# Reshaping a nanobody's grip on a HalOD1 output domain

The target is a HalOD1 output domain-containing protein from an unclassified *Halobaculum*. Every structure and outcome described here came from computation, and none was measured in a laboratory.

The site posed a mixed chemical problem. Target residues Ala41, Val42, Ala46, Leu50, Val62 and Phe64 offered nonpolar surface, Glu40, Asp43 and Glu63 added negative charge, and Thr60 and Thr61 were polar. A binder had to cover the greasy parts without leaving the polar and charged ones poorly matched.

Target: MSQDATVVRTAGDDACRAVIDAVAAARGVRPIDLDTPLYEAVDPDALRALFPADGRPSATTVEFAWTDCLVTVADGGRVTVTRTGSR

Starting binder, a nanobody: QVQLQESGGGLVQAGGSLRLSCAASGRTSSIKIMGWFRQAPGKEREFVATVFKGGPAKVYADFVKGRFTLSRDNAKNMVYLQMNSLKPEDTAVYYCGATSSRSGFLLADGYDYWGQGTQVTVSS

Residues are numbered sequentially along each chain, not by an antibody scheme.

In the starting model, the binder's CDR2 and the framework just after it ran along the target. Backbone hydrogen bonds linked binder Ala57, Lys58, Tyr60 and Asp62 to target Ala41, Glu63, Thr61 and Ala59. Binder Phe52, Val59, Phe105 and Leu106 covered nonpolar surface, while Arg102 in CDR3 formed a salt bridge with target Asp43. Each design below changed the running best, which at first was this starting binder.

## Lys53Phe and Gly104Pro

Binding was evaluated for Lys53Phe in CDR2 with Gly104Pro in CDR3, a pair predicted to help binding. It became the running best. Neither position had a steady target contact before or after, so the contacts do not explain the gain. Nor can it be assigned to one substitution.

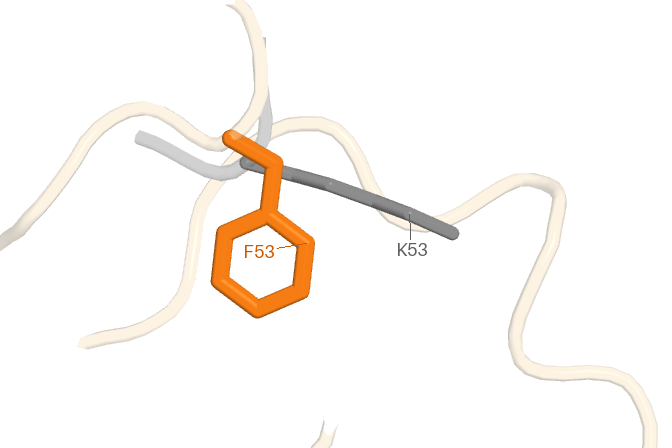
Lys53Phe, with the old side chain in gray and the new one in orange; no target residue, which would be blue, is close enough to be drawn. Only one of the repeated predictions is pictured each time, with dashes for its possible hydrogen bonds; the description keeps to bonds found in a majority of the models.

## Ala57Leu and Leu106Trp

Ala57Leu in CDR2 and Leu106Trp in CDR3 left the binder's predicted hold on the target much looser than the running best, which stayed in place. Ala57 had shared backbone hydrogen bonds with target Ala41 and touched Val42 and Phe64; Leu106 had covered Leu50 and Thr60. The new side chains had no reliable modelled placement. Trp is much larger than Leu, so crowding at position 106 is one possibility, though the two substitutions were not separated.

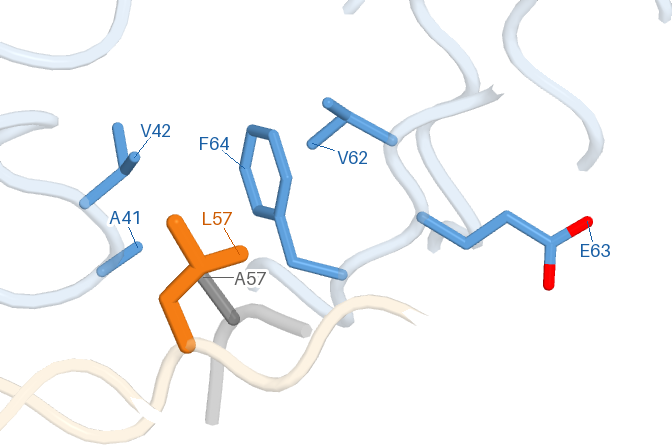
Ala57Leu beside target residues Ala41, Val42, Val62, Glu63 and Phe64.

## Gly54Leu and Gly55Asp

The Gly54Leu and Gly55Asp change, in neighboring CDR2 positions, seemed to hurt predicted binding badly, and it was not carried forward. The glycines had made only light contact, Gly54 with target Tyr39 and Glu40, Gly55 with Glu40 and Ala41. The model could not place their replacements with confidence. Asp55 may have been unwelcome because it brought negative charge toward Glu40, but Leu54 could equally have contributed.

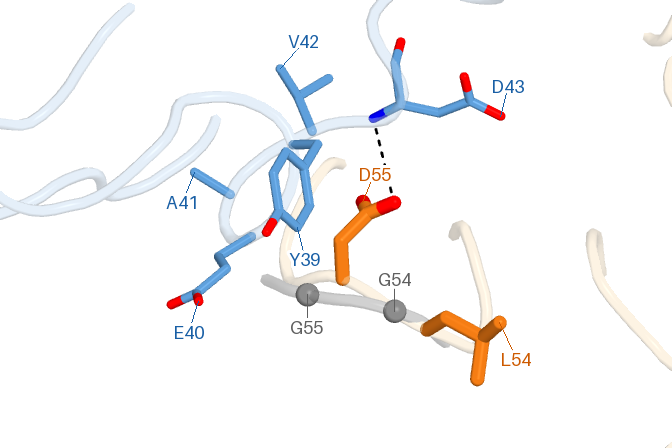
Gly54Leu and Gly55Asp near target residues Tyr39, Glu40, Ala41, Val42 and Asp43.

## Phe105Asn

Binding was evaluated for Phe105Asn in CDR3, which was predicted to neither help nor hurt binding noticeably. The running best was kept. Phe105 had covered target Ala46 and Leu50, whereas Asn105 had no steady contact. Arg102 also lost its packing against Asp43, and the Asp62 side chain lost a hydrogen bond to the backbone of Thr61. Binder Pro104 newly covered Ala46, which may have offset part of the loss.

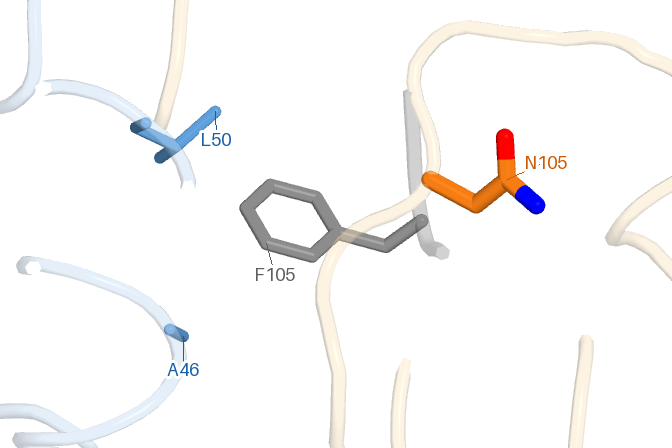
Phe105Asn beside target residues Ala46 and Leu50.

## Arg102Phe and Phe105Lys

Arg102Phe and Phe105Lys, both in CDR3, left the predicted hold looser than the running best, which therefore remained. Arg102 had paired its positive charge with target Asp43, and Phe105 had lain against Ala46 and Leu50. Neither new side chain had a trustworthy position in the model. Lys105 would have brought a charge to nonpolar surface, a plausible source of trouble, but the pair cannot be untangled.

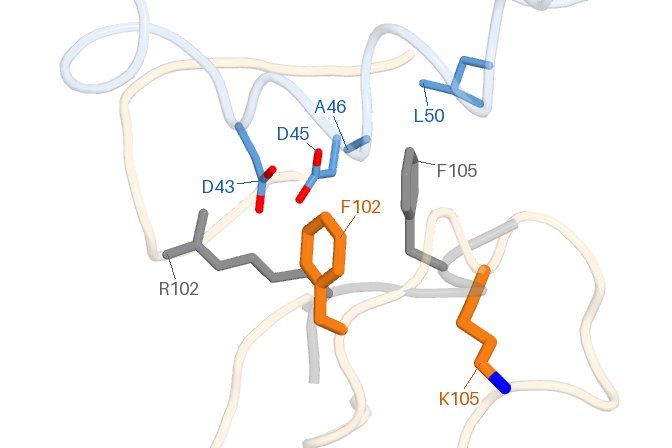
Arg102Phe and Phe105Lys near target residues Asp43, Asp45, Ala46 and Leu50.

## Gly55Pro

The Gly55Pro change, made alone in CDR2, seemed to help predicted binding by a large margin, and it became the running best. Gly55 had only grazed target Glu40 and Ala41; Pro55 lay firmly against Glu40, Ala41 and Val42. There were costs next door: Pro56 lost its packing on Ala41, and Ala57 lost both its backbone hydrogen bond with Ala41 and its packing on Val42. The likely reason for the net gain is that proline supplied nonpolar surface that glycine lacks.

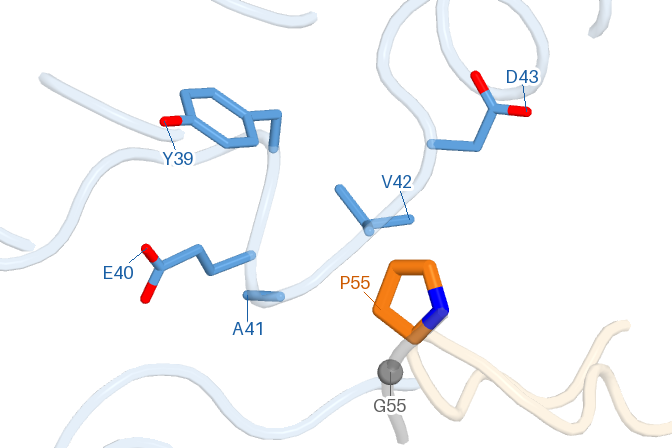
Gly55Pro near target residues Tyr39, Glu40, Ala41, Val42 and Asp43.

## Gly54Asn, Pro56Glu, Ala57Met and Ser101Thr

Binding was evaluated for Gly54Asn, Pro56Glu and Ala57Met in CDR2 with Ser101Thr in CDR3, a set predicted to help binding. It became the running best. Positions 54 and 101 had no steady target contact before or after, and Glu56 kept the light touch of Pro56 on target Ala41 and Phe64. The clearest difference was at position 57: Ala57 had brushed Val42, Glu63 and Phe64, while Met57 settled against Val42 and Val62. Its longer nonpolar side chain may have helped, though the set does not isolate it.

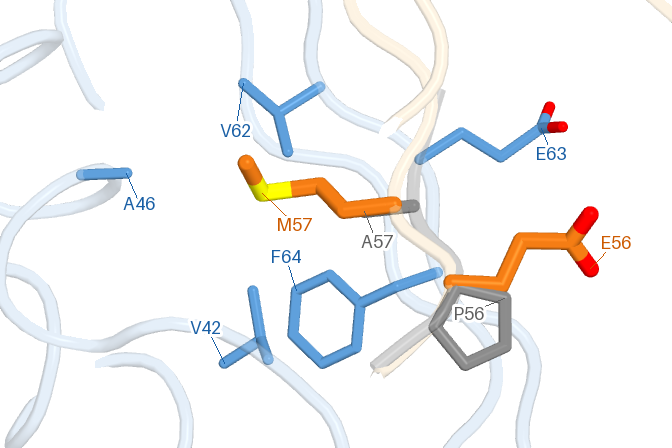
Pro56Glu and Ala57Met near target residues Val42, Ala46, Val62, Glu63 and Phe64.

## Pro55Leu, Val59Arg, Arg102Thr and Leu106Glu

Pro55Leu and Val59Arg in CDR2, with Arg102Thr and Leu106Glu in CDR3, left the predicted hold far looser than the running best, which was retained. Pro55 had covered target Glu40, Ala41 and Val42; Val59 had covered Leu50, Thr60 and Val62; Leu106 had covered Leu50 and Thr60; and Arg102 had bridged to Asp43. None of the replacements could be placed dependably. Charged side chains at 59 and 106 probably suited the nonpolar surface poorly, but four changes came together.

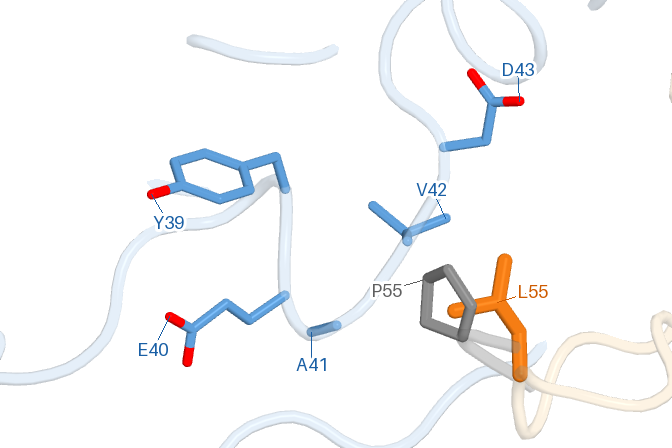
Pro55Leu, laid onto the earlier design's pose, near target residues Tyr39, Glu40, Ala41, Val42 and Asp43.

## Phe52Ala, Pro55Ser, Val59Leu and Leu106Arg

The Phe52Ala, Pro55Ser, Val59Leu and Leu106Arg change seemed to hurt predicted binding severely, so the running best stood. In CDR2, Phe52 had covered target Ala46, with Pro55 and Val59 on the surfaces already described; in CDR3, Leu106 had met Leu50 and Thr60. The modelled positions of all four new side chains were unreliable. Ala52 and Ser55 offered less nonpolar surface than Phe and Pro, which may have contributed, but no single culprit can be named.

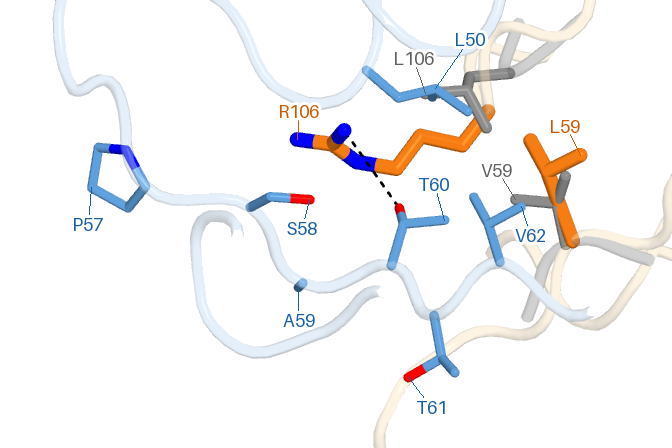
Val59Leu and Leu106Arg near target residues Leu50, Pro57, Ser58, Ala59, Thr60, Thr61 and Val62.

## Pro55Asn

Binding was evaluated for Pro55Asn alone, which was predicted to hurt binding. The running best kept Pro55. That proline had lain against target Glu40, Ala41 and Val42, while Asn55 held on to Ala41 only. The Asp62 side chain also lost its hydrogen bond to the backbone of Thr61. Asn is more polar than Pro, so it was probably a poorer partner for Ala41 and Val42.

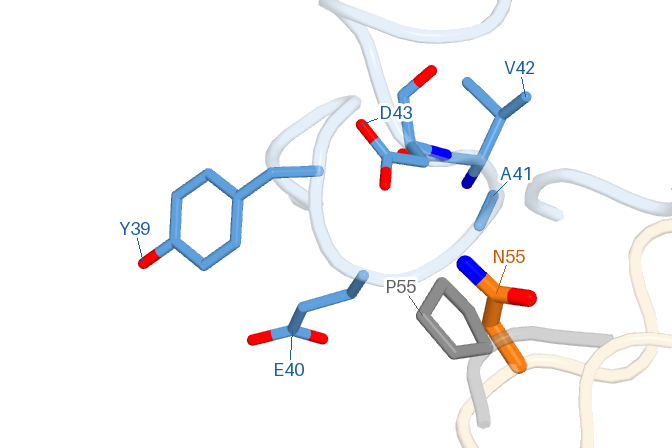
Pro55Asn near target residues Tyr39, Glu40, Ala41, Val42 and Asp43.

## Met57Leu, Ser103Arg, Pro104Asn and Asp109Gly

Met57Leu in CDR2, with Ser103Arg, Pro104Asn and Asp109Gly in CDR3, left the predicted hold much looser than the running best, which did not change. Yet Leu57 kept Met57's contacts with target Val42 and Val62 and added Phe64. The three CDR3 positions had no steady target contact before or after. The contacts therefore give no explanation for the loss.

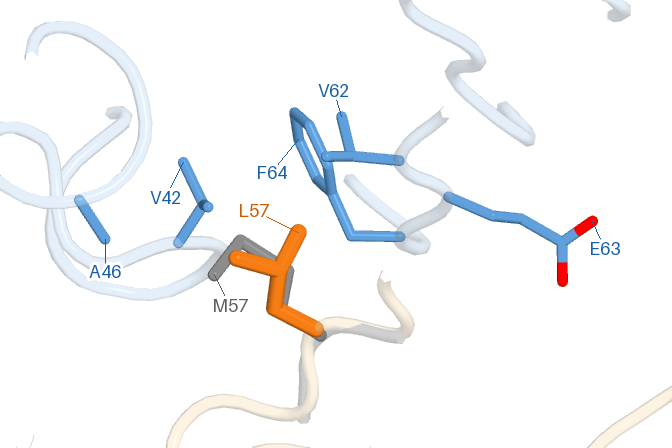
Met57Leu near target residues Val42, Ala46, Val62, Glu63 and Phe64.

## Met57Asn and Leu106Asn

The Met57Asn and Leu106Asn change, one substitution in CDR2 and one in CDR3, seemed to do great harm to predicted binding, and it was set aside. Met57 had covered target Val42 and Val62, and Leu106 had covered Leu50 and Thr60. Neither Asn had a dependable modelled position. Replacing two nonpolar side chains with polar ones probably weakened the match to this surface, though their shares in the loss are unknown.

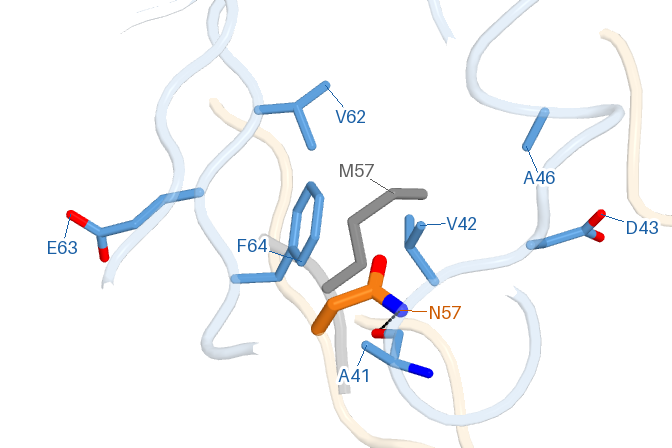
Met57Asn near target residues Ala41, Val42, Asp43, Ala46, Val62, Glu63 and Phe64.

## Met34Val and Arg102Thr

Binding was evaluated for Met34Val in CDR1 with Arg102Thr in CDR3, which was predicted to neither help nor hurt binding noticeably. The running best was kept. Position 34 had no steady target contact with either residue. Thr102, being uncharged, could not keep the salt bridge with target Asp43 and only grazed it; Leu106 also lost its packing on Thr60. Why these losses cost so little is not clear from the contacts.

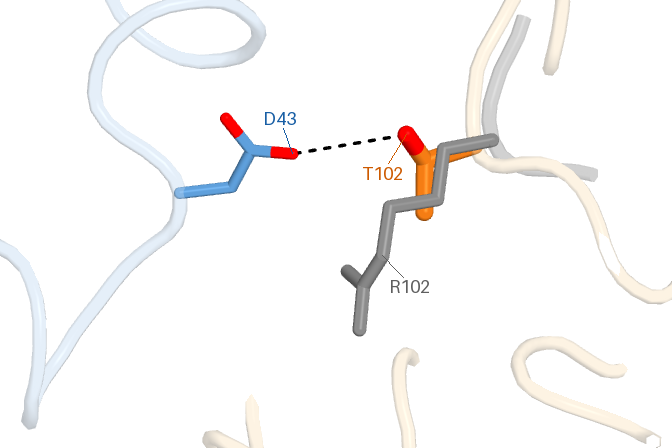
Arg102Thr beside target residue Asp43.

## Glu56Gly, Met57Leu, Ser103Arg and Asp109Glu

Glu56Gly and Met57Leu in CDR2, with Ser103Arg and Asp109Glu in CDR3, left the predicted hold far looser than the running best, which stayed. Glu56 had lightly touched target Ala41 and Phe64; Gly56 grazed Glu63 instead. Leu57 again covered Val42, Val62 and Phe64, and positions 103 and 109 still had no steady contact. Such small contact differences do not account for so large a loss.

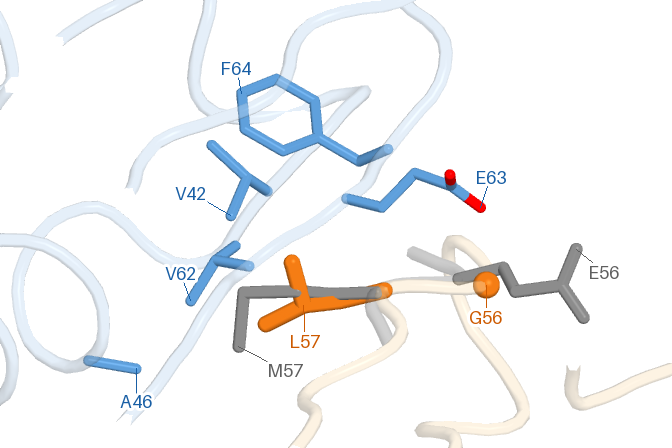
Glu56Gly and Met57Leu near target residues Val42, Ala46, Val62, Glu63 and Phe64.

## Glu56Asp and Leu106Phe

The Glu56Asp and Leu106Phe change seemed to hurt predicted binding greatly, leaving the running best in place. Asp56 kept the light touch on target Ala41 and Phe64. Phe106, however, lost Leu106's contacts with Leu50 and Thr60, and neighboring Phe105 lost its packing on Ala46. Phe is also nonpolar, so the size and shape of the side chain at 106 may matter too, with the caveat that position 56 changed as well.

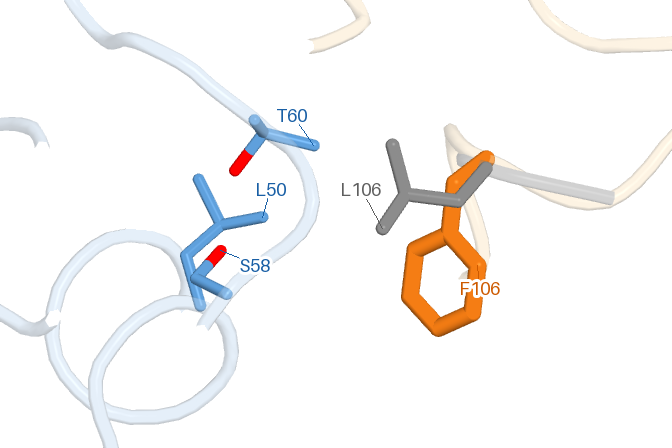
Leu106Phe near target residues Leu50, Ser58 and Thr60.

## Val59Gln

Binding was evaluated for Val59Gln alone in CDR2, which was predicted to hurt binding. The running best kept Val59, which covered target Leu50, Thr60 and Val62. Gln59 hydrogen-bonded to Thr60 and still covered Val62, but lost Leu50. Elsewhere, Tyr60 gained a backbone hydrogen bond to Thr60, and Pro104 newly covered Ala46 and Leu50. Against that, Phe52 lost Ala46, and the Asp62 side chain lost its hydrogen bonds to Thr61. Polar Gln was probably a poorer match than Val for the nonpolar surface here.

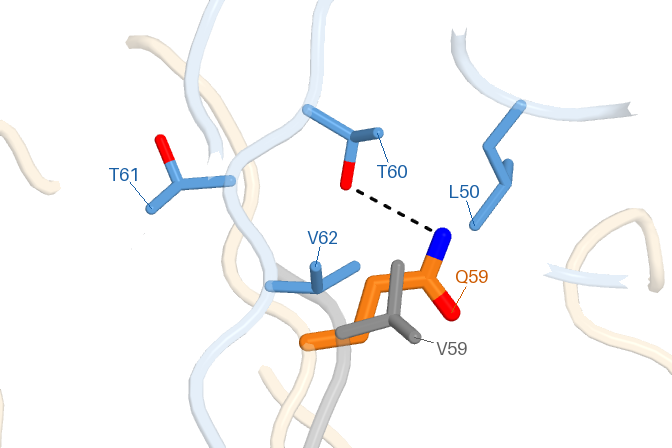
Val59Gln near target residues Leu50, Thr60, Thr61 and Val62.

## Phe52Tyr, Pro55Tyr, Arg102Trp and Leu106Trp

Phe52Tyr and Pro55Tyr in CDR2, with Arg102Trp and Leu106Trp in CDR3, left the predicted hold much looser than the running best, which was unchanged. Tyr52 moved from target Ala46 to Asp43. Tyr55 kept Glu40, Ala41 and Val42 and added Asp43. Trp102 lay against Asp43 without a salt bridge, Trp106 kept Leu50 but lost Thr60, and Asp62 lost its side-chain hydrogen bonds to Thr61. Crowding by the larger rings is possible, but the substitutions cannot be judged separately.

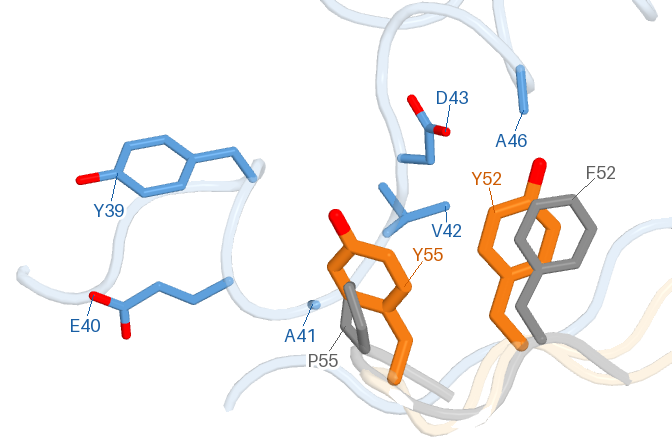
Phe52Tyr and Pro55Tyr near target residues Tyr39, Glu40, Ala41, Val42, Asp43 and Ala46.

## The final design

The overall best was the design that introduced Gly54Asn, Pro56Glu, Ala57Met and Ser101Thr on top of Lys53Phe, Gly104Pro and Gly55Pro. Its predicted binding was far better than that of the starting nanobody.

Final binder: QVQLQESGGGLVQAGGSLRLSCAASGRTSSIKIMGWFRQAPGKEREFVATVFFNPEMKVYADFVKGRFTLSRDNAKNMVYLQMNSLKPEDTAVYYCGATSTRSPFLLADGYDYWGQGTQVTVSS

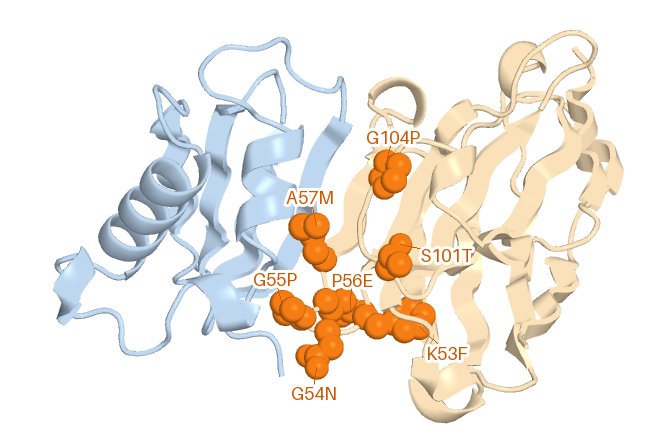
The whole final complex, with the target in pale blue, the binder in pale orange and the side chains that differ from the start shown as orange spheres.

## What this target wants from a binder

The predictions favor a compact, nonpolar CDR2 surface. Position 55 gave the clearest lesson: Pro was much better than Gly, and Asn was worse than Pro, each tested alone. Leu, Ser and Tyr there appeared only in poor combinations. Val at 59 is also favored, since Gln alone was worse; Arg and Leu were tried only in company.

Met at 57 suits target Val42 and Val62, but its own contribution was never isolated, nor was the harm from Leu or Asn. Phe52 covers Ala46 in the best model, and its replacements came only within losing sets. Leu106 deserves caution: every design that changed it was predicted to be far worse, whether the newcomer was charged, polar or aromatic, but always alongside another substitution.

Two CDR3 contacts look more forgiving. Phe105 could become Asn with little predicted effect, while Lys came only in a worse pair. Arg102 neatly matches the charge of target Asp43, yet Thr there, together with Met34Val, made little difference. The backbone hydrogen bonds from binder Lys58, Tyr60 and Asp62 persist in the final model and are worth preserving, although no design changed those residues.

The predictions therefore favor keeping nonpolar side chains of suitable size over Ala41, Val42, Leu50 and Val62, and avoiding polar replacements at 55 and 59. They also counsel against judging a design by its contacts alone, because several poor designs kept or even gained them.